The binder covers a surface where strands, helices and loops meet on a nucleotidyltransferase domain-containing protein. The surface mixes hydrophobic side chains with charged ones and exposed backbone. The binder is a 64-residue minibinder with two helices.

Target sequence: MRVERVLREFVEECKKRFGENLVSVVLFGSRVKGYASEFSDYDVLIIAKDLPDIKERLDLVSSIEDKIFEKYRIKISSILLEPEEIFEPINPLLFGVLTGHKVLFGREKFNENLSKAKKWIDKMDPVYFEGGREWRIKDLI

Starting binder: NEKKEEIEYLKKKFRHLLTYFFILVNKLEKSGDDDDDIDEIIETAIDILQLIIKVAKEIFELLQ

Here is the predicted structure of the unmutated complex.
């Protein structure tokens, strides 16, 4: 299967739709981590600026995903976020990305945003049972 | 095989919708007494929650 060509075409569709607002396109999930079956779909994060309301985002990504599926019969499951939404708030997607990803477009900008995400997580110090550290996140929230 | 693929797709859709729901809850928490945005945020959150429920029901049916 020539999936690299399909993912490249997916990125081109993103570029057409978002123009200069497109920041990054990132593959993550089982296809990156080596757990994918040959039937697994592709989990993709699209980062772009100045996005519309979330309901409209659902329609935007569905139109791109459907185009790829109709042409190649490959399912891409994508989510469309603004840069800060990657980590503010902490969300189920963030850990999936941190544990393994492959950048398809916008590597430098993605690395900058990922660095901000890691700093945000560090401020939310987890409970430390040895050494007497406590969760300070509760004091800030 | 097709069933297994559909379940994997739906699980990812579920996580994406849940991520959007978290973002909406955060926006609601940050809204003060500004009434203009609150109604729209809540309306969208209800729509997303209904989609989450629909996806969960589809997964449950496929597991039967």
């Amino acid at each position: 299967m020539r999936v690299e060509r399909v993912l490249r075409e997916f990125v081109e569709e993103c570029k057409k739709r978002f123009g200069e607002n497109l920041v990054s396109v990132v593959l993550f999930g089982s296809r990156v981590k080596g757990y994918a079956s040959e039937f697994s779909d592709y989990d993709v994060l699209i980062i772009a600026k100045d996005l519309p309301d979330i309901k409209e985002r659902l329609d935007l990504v569905s139109s791109i995903e459907d185009k790829i599926f109709e042409k190649y019969r490959i399912k891409i499951s994508s989510i469309l976020l603004e840069p800060e939404e990657i980590f503010e708030p902490i969300n189920p997607l963030l850990f999936g990305v941190l544990t393994g990803h492959k950048v398809l477009f916008g590597r430098e900008k993605f690395n900058e945003n990922l660095s901000k995400a890691k700093k945000w997580i560090d401020k939310m110090d987890p409970v430390y049972f040895e050494g007497g550290r406590e969760w300070r996140i509760k004091d800030l929230i | 095989n097709e069933k297994k693929e559909e379940i994997e797709y739906l699980k990812k859709k579920f996580r994406h919708l849940l991520t959007y729901f978290f973002i909406l809850v955060n926006k609601l928490e940050k809204s003060g007494d500004d009434d203009d945005d609150i109604d729209e945020i809540i309306e969208t959150a209800i729509d997303i929650l209904q989609l989450i429920i629909k996806v969960a029901k589809e997964i449950f049916e496929l597991l039967q």

All structures and effects on binding here are computational predictions, not measurements. Substitutions are always in the binder, and each variant is compared with the baseline, the best design so far.

## Variant 1: H16N, L17D, E40M, L51I

These substitutions render the binder less potent at binding the target, by prediction. In the binder's first helix, His16 hydrogen-bonds to the target's Asp43 and Ser78 backbone, while the shorter Asn keeps only contact with Ile79. Asp17 brings a charge toward the target's hydrophobic Leu58 and largely loses that contact. The binder also shifts, and the starting design remains the baseline.

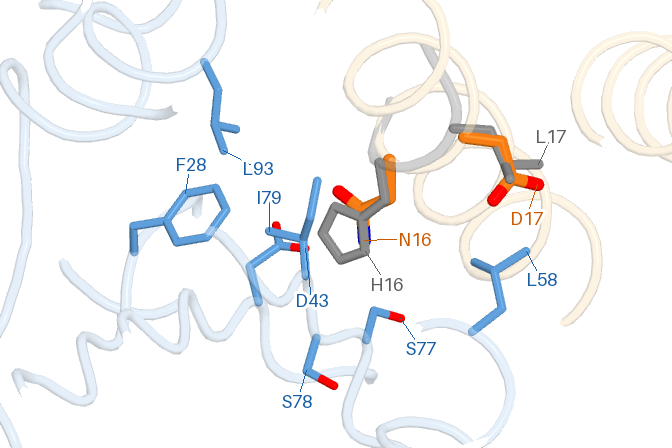
H16N and L17D, with old side chains gray, new ones orange, and target residues including Asp43, Leu58 and Ile79 blue. In every panel, a dashed line is a polar contact in that particular model; the text counts only contacts that most of the models share.

## Variant 2: K12T, H16F, Y20D, N26Y

The predicted hold on the target is looser. The binder's Tyr20 lies against the target's Ile54, Leu58, Ile79 and Leu81 and hydrogen-bonds to the Leu80 backbone, whereas Asp retains only Ile54. A small carboxylate suits this hydrophobic patch poorly, which may outweigh the new contacts of binder Phe16 with target Phe28 and Leu93.

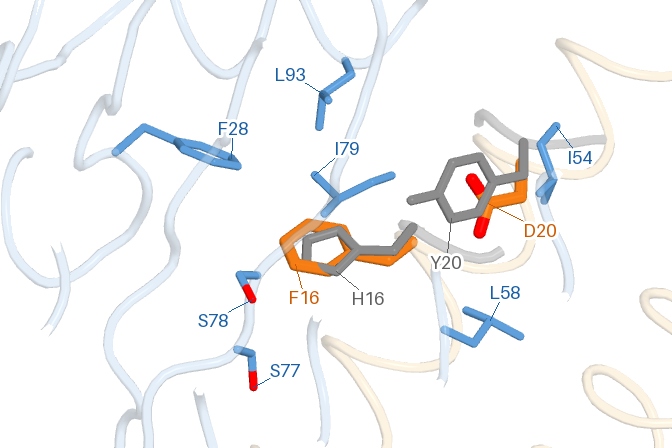
H16F and Y20D beside the target's Phe28, Ile54, Leu58 and Ile79.

## Variant 3: K12T, H16F, T19V, T44Q

This variant's modelled grip is tighter than before. The binder's Phe16 trades histidine's hydrogen bonds for contact with the target's Phe28, still lying along Ser77, Ser78 and Ile79. Binder Val19 offers target Ile79 a wholly nonpolar side chain, and Gln44, in the second helix, hydrogen-bonds to the target's Ile54 backbone. Thr12 gives up lysine's salt bridge to target Asp41.

Better hydrophobic matching plausibly helps, though no single substitution can be credited. All four enter the baseline.

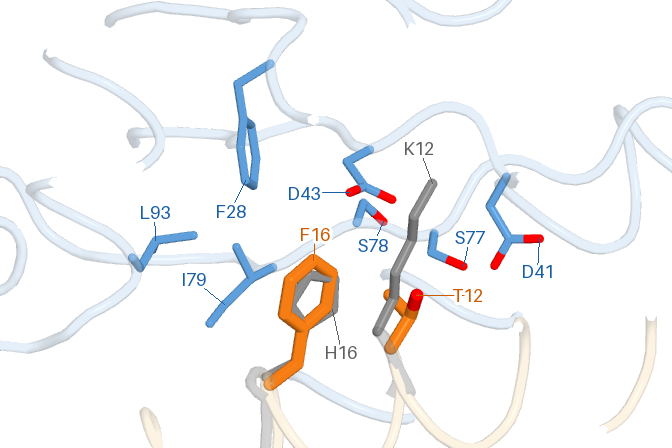
H16F and K12T beside the target's Phe28, Asp41, Asp43 and Ile79.

## Variant 4: T12S, V19T, F22R, F60I

This variant is predicted to bind much less strongly than the baseline. It cannot be placed reliably, so its contacts are unknown. One suspect is F22R, which puts a charge where a ring rested on the target's Asn91 and Pro92.

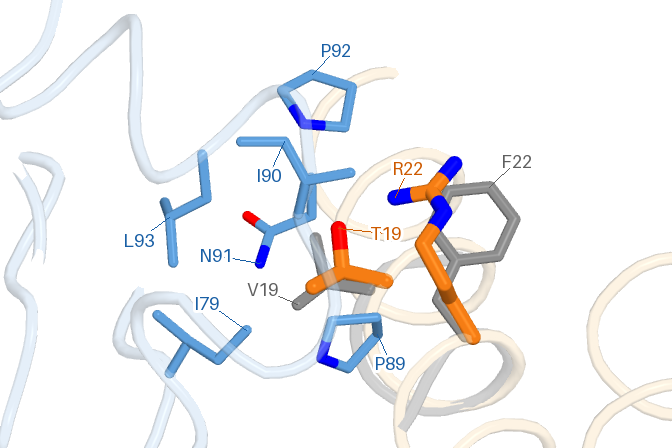
V19T and F22R, laid onto the baseline's pose near the target's Ile79, Asn91 and Pro92.

## Variant 5: I23V, N26L

Carrying these substitutions, the binder is expected to attach with about equal firmness. Binder Val23 still meets target Glu85, and Leu26 meets target Pro89 as Asn did. Neither finds a new partner, and the baseline stands.

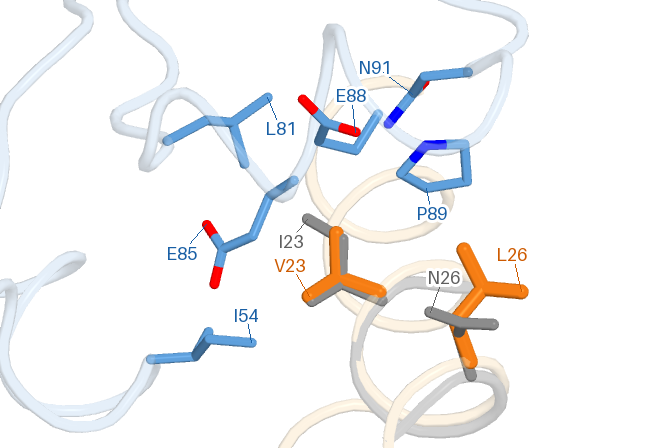
I23V and N26L beside the target's Glu85 and Pro89.

## Variant 6: Y9F, N26W

This pair renders the binder more potent at binding in the prediction. Where binder Asn26 met only the target's Pro89, the broad indole of Trp also covers Glu84, Glu85 and Glu88. Nearby, the binder's Phe22, Ile23 and Lys27 gain contacts with target Pro89, Leu81 and Glu85, respectively.

Phe9, like Tyr before it, only grazes the target, so Trp26 is the likelier contributor. Both are carried forward.

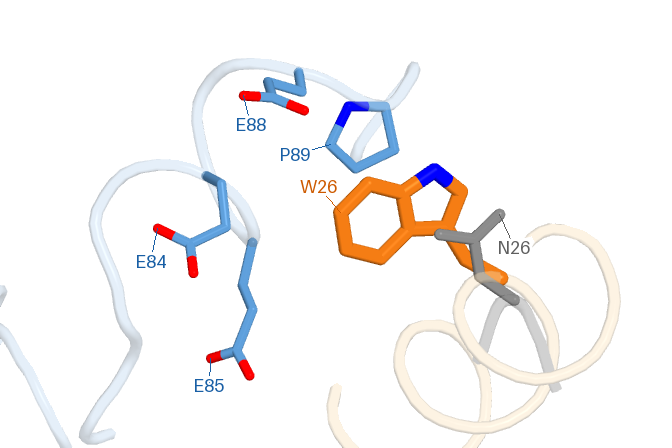
N26W beside the target's Glu84, Glu85, Glu88 and Pro89.

## Variant 7: L18S, Y20L

The computed hold is much looser, and no dependable bound arrangement emerges. Binder Leu18 has no stable target contact in the baseline, so suspicion falls on losing Tyr20's ring and hydroxyl, although serine could also destabilize the helix.

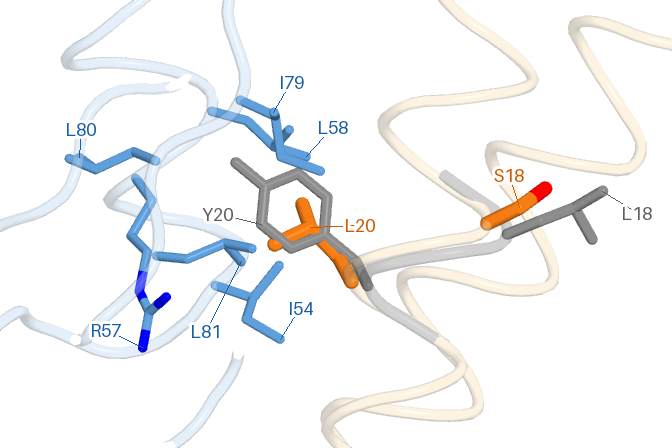
Y20L and L18S, laid onto the baseline's pose near the target's Ile54, Leu58 and Leu80.

## Variant 8: N1L, L24K

The predicted grip is far looser than before. Binder Lys24 exchanges leucine's nonpolar contact with target Ile54 for a salt bridge to Asp53. The binder's Tyr20 also loses target Leu58, and Gln44 loses its hydrogen bond. Since binder residue 1 still meets target Phe39, disruption around Ile54 is the likelier cause: an exposed salt bridge may not repay lost hydrophobic packing.

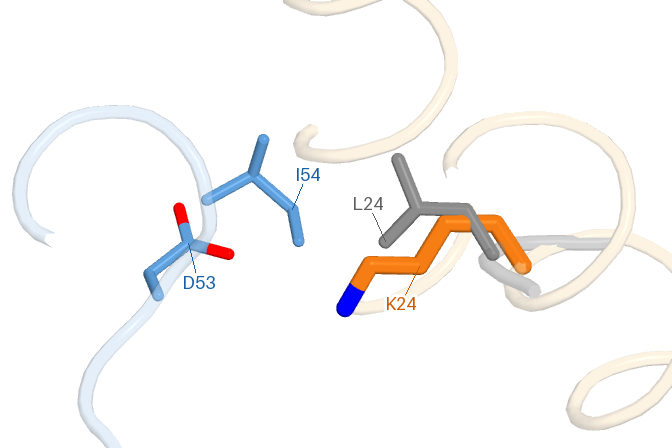
L24K beside the target's Asp53 and Ile54.

## Variant 9: D35G, E58R

This variant is computed to bind about as strongly as the baseline. Neither binder position, one in the connecting loop and one in the second helix, makes lasting target contact before or after. The substitutions are not kept.

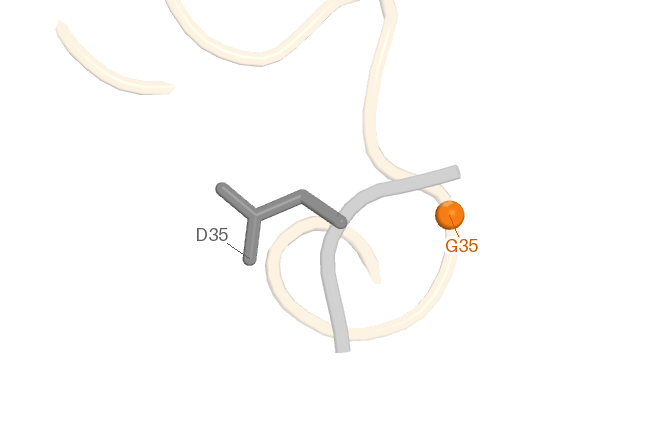
D35G, with no target residue close enough to draw.

## Variant 10: T12S, F16L, W26Y, I48A

With these substitutions, the binder is predicted to attach far less firmly. Its placement is uncertain. Each side chain shrinks where the baseline touches the target, at Asp41, Phe28, Pro89 and Ile54 respectively, so the losses may accumulate.

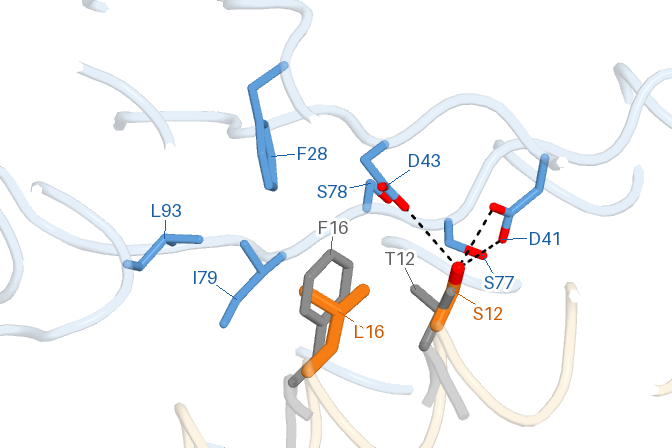
F16L and T12S near the target's Phe28, Asp41 and Ile79.

## Variant 11: W26Y, G32A

These substitutions render the binder less potent in the model. Binder Tyr26 keeps the target's Glu88 and Pro89 but not Glu84 or Glu85, and neighboring Phe22 and Ile23 also lose contacts. Ala32 sits in the binder's loop without a steady partner, so the smaller ring seems the likelier cause.

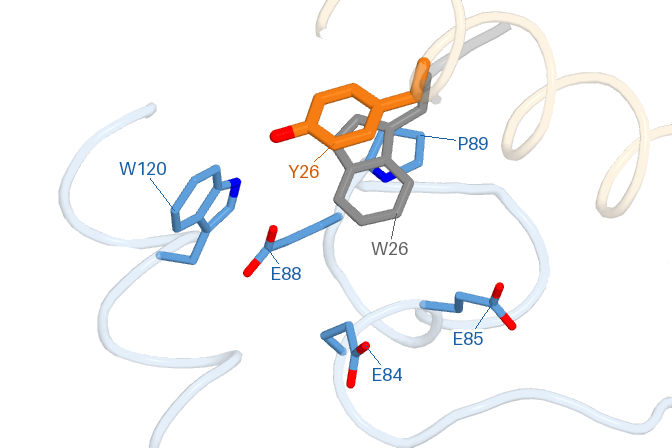
W26Y beside the target's Glu84, Glu85, Glu88 and Pro89.

## Variant 12: E5R, E8N, F22Y, W26Y

The predicted hold is neither appreciably tighter nor looser. Binder Tyr26 again covers less than Trp, and Tyr22 lets go of the target's Ile90 and Pro92. Binder Arg5 still meets target Phe39, while Phe9 gains target Lys75. The contacts do not clearly explain why Tyr26 is tolerated here. The baseline is unchanged.

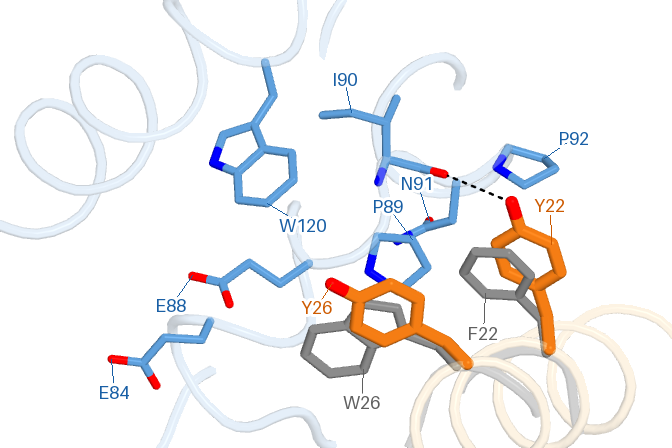
F22Y and W26Y beside the target's Glu88, Pro89, Asn91 and Pro92.

## Variant 13: K13R, F22L

The modelled grip is about as tight as before, and the baseline stays. Binder Phe22 spans the target loop from Pro89 to Pro92, while Leu touches only Pro92. Neither Lys13 nor Arg13 engages the target steadily. The binder apparently does not need a ring at position 22.

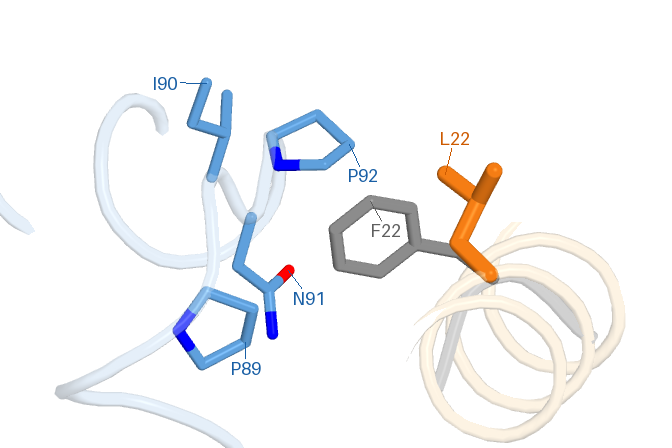
F22L beside the target loop from Pro89 to Pro92.

## Variant 14: K4Q, T12S, Y20I, I48A

This variant is expected to bind much less strongly, and the model settles on no reliable position for it. Ile20 cannot supply tyrosine's hydrogen bond, and Ala48 shortens another binder side chain that met target Ile54. Either could contribute, as could the other substitutions.

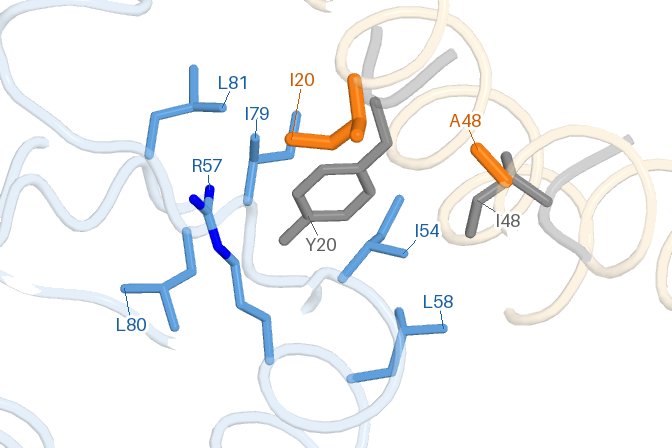
Y20I and I48A near the target's Ile54, Leu58 and Leu80.

## Variant 15: F16Q, Q44L

Carrying this pair, the binder is computed to attach far less firmly. Binder Gln16 hydrogen-bonds to the target's Ser78 backbone but gives up the ring's packing, including against Phe28 and Ile79. Binder Leu44 moves to target Lys55 and has no amide to bond with the Ile54 backbone. The new hydrogen bond appears to be insufficient compensation.

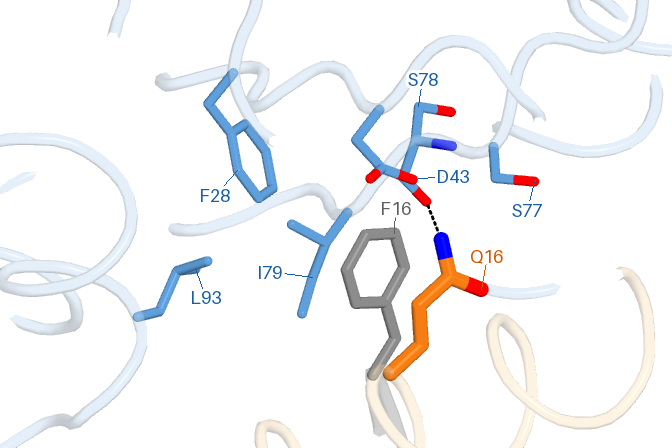
F16Q beside the target's Phe28, Ser78 and Ile79.

## Variant 16: F16V, Q44Y

These substitutions render the binder much less potent, by prediction. Binder Val16 is hydrophobic but reaches only target Ile79, suggesting that size matters too. Binder Tyr44 hydrogen-bonds to target Asp53 instead of the Ile54 backbone, so the blame again cannot be divided between the two positions.

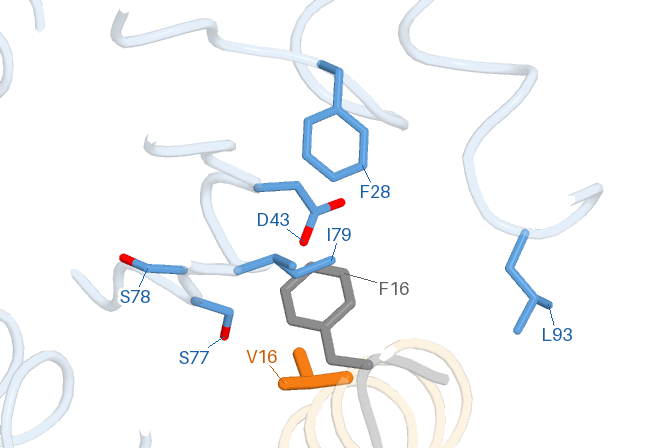
F16V beside the target's Phe28, Ser77 and Ile79.

## Variant 17: E8N, V19E

The predicted hold is much looser, with no trustworthy model of the complex. Binder Val19 sits against the target's Ile79 and Leu93, where burying a carboxylate would probably be costly. E8N was tolerated in variant 12, which also points toward Glu19.

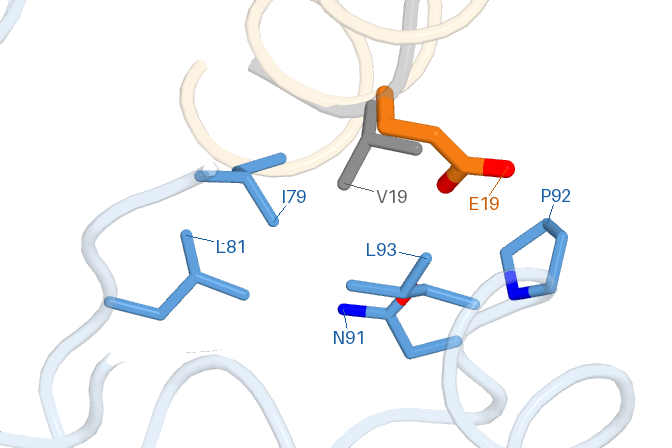
V19E, laid onto the baseline's pose near the target's Ile79 and Leu93.

## Variant 18: N1H, Y20H

The computed grip is far looser than before. Binder His20 keeps the target's Ile54 and Ile79 but loses Leu58, Leu81 and the hydrogen bond to Leu80. Binder residue 1 still touches target Phe39, so the shorter, more polar ring at position 20 is probably responsible.

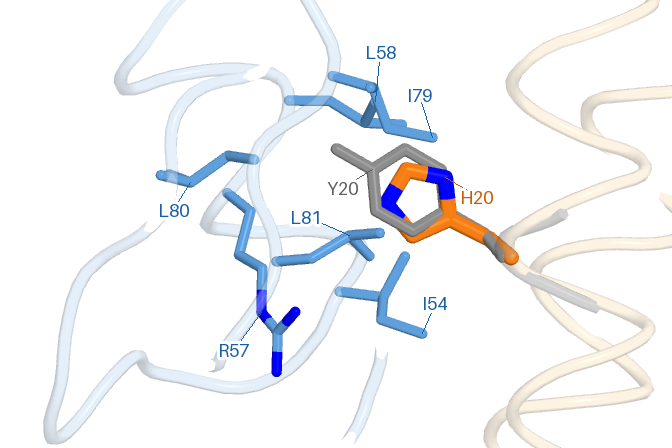
Y20H beside the target's Ile54, Leu58, Ile79, Leu80 and Leu81.

## Variant 19: N1L, E5L, F9E, Y20L

This variant is predicted to bind much less strongly than the baseline. Binder Leu20 retains the target's Ile54, Leu58 and Ile79, but misses Leu81 and cannot hydrogen-bond to Leu80. A new salt bridge from binder Glu9 to target Lys75 does not rescue it. Though other positions change too, hydrophobicity alone seems unable to replace tyrosine.

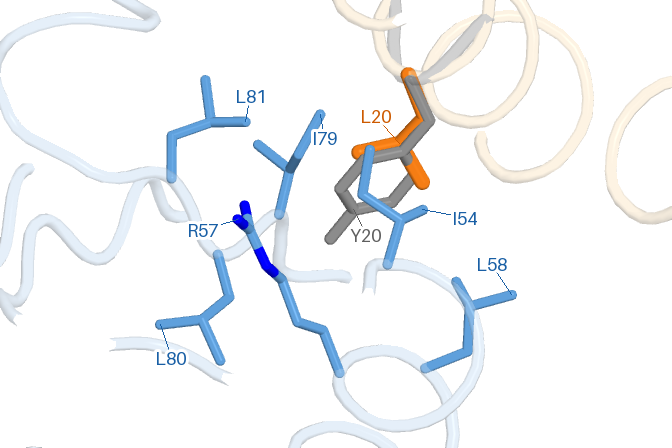
Y20L beside the target's Ile54, Leu58, Ile79, Leu80 and Leu81.

## What the target asks of a binder

The best design is variant 6, carrying Y9F, K12T, H16F, T19V, N26W and T44Q. It is predicted to bind far better than the starting design, with a confidently modelled interface.

Final binder: NEKKEEIEFLKTKFRFLLVYFFILVWKLEKSGDDDDDIDEIIEQAIDILQLIIKVAKEIFELLQ

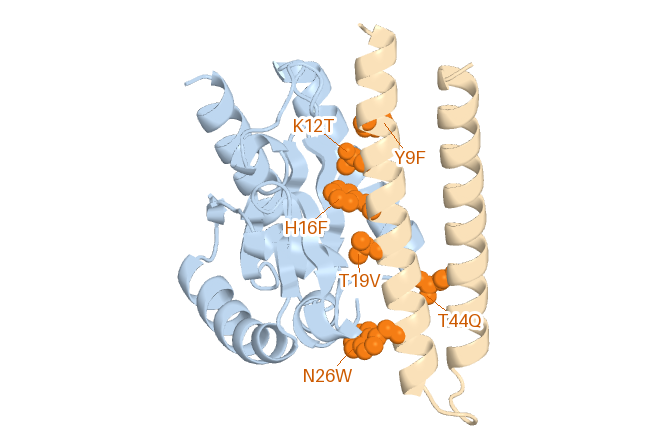
The final complex, with the target pale blue, the binder pale orange, and side chains that differ from the start as orange spheres.

The predictions favor two aromatic anchors in the binder's first helix. Phe16 lies between the target's Phe28 and the strand bearing Ile79. Tyr20 covers the patch of Ile54, Leu58, Ile79 and Leu81 while hydrogen-bonding to the Leu80 backbone. Every variant that replaces either anchor fares worse, although always with other substitutions present.

Around them, the models favor nonpolar side chains at binder positions 17, 19, 24 and 48, and Gln44 reaching the target's Ile54 backbone. A broad Trp26 suits the target's Pro89 and neighboring glutamates, though Tyr can serve in one combination. Binder positions 22 and 23 accept somewhat smaller hydrophobic residues.

The predictions argue against shrinking the anchors, placing charges against the target's Ile54, Leu58 or Ile79, and trading hydrophobic contact for a salt bridge at the edge of the interface.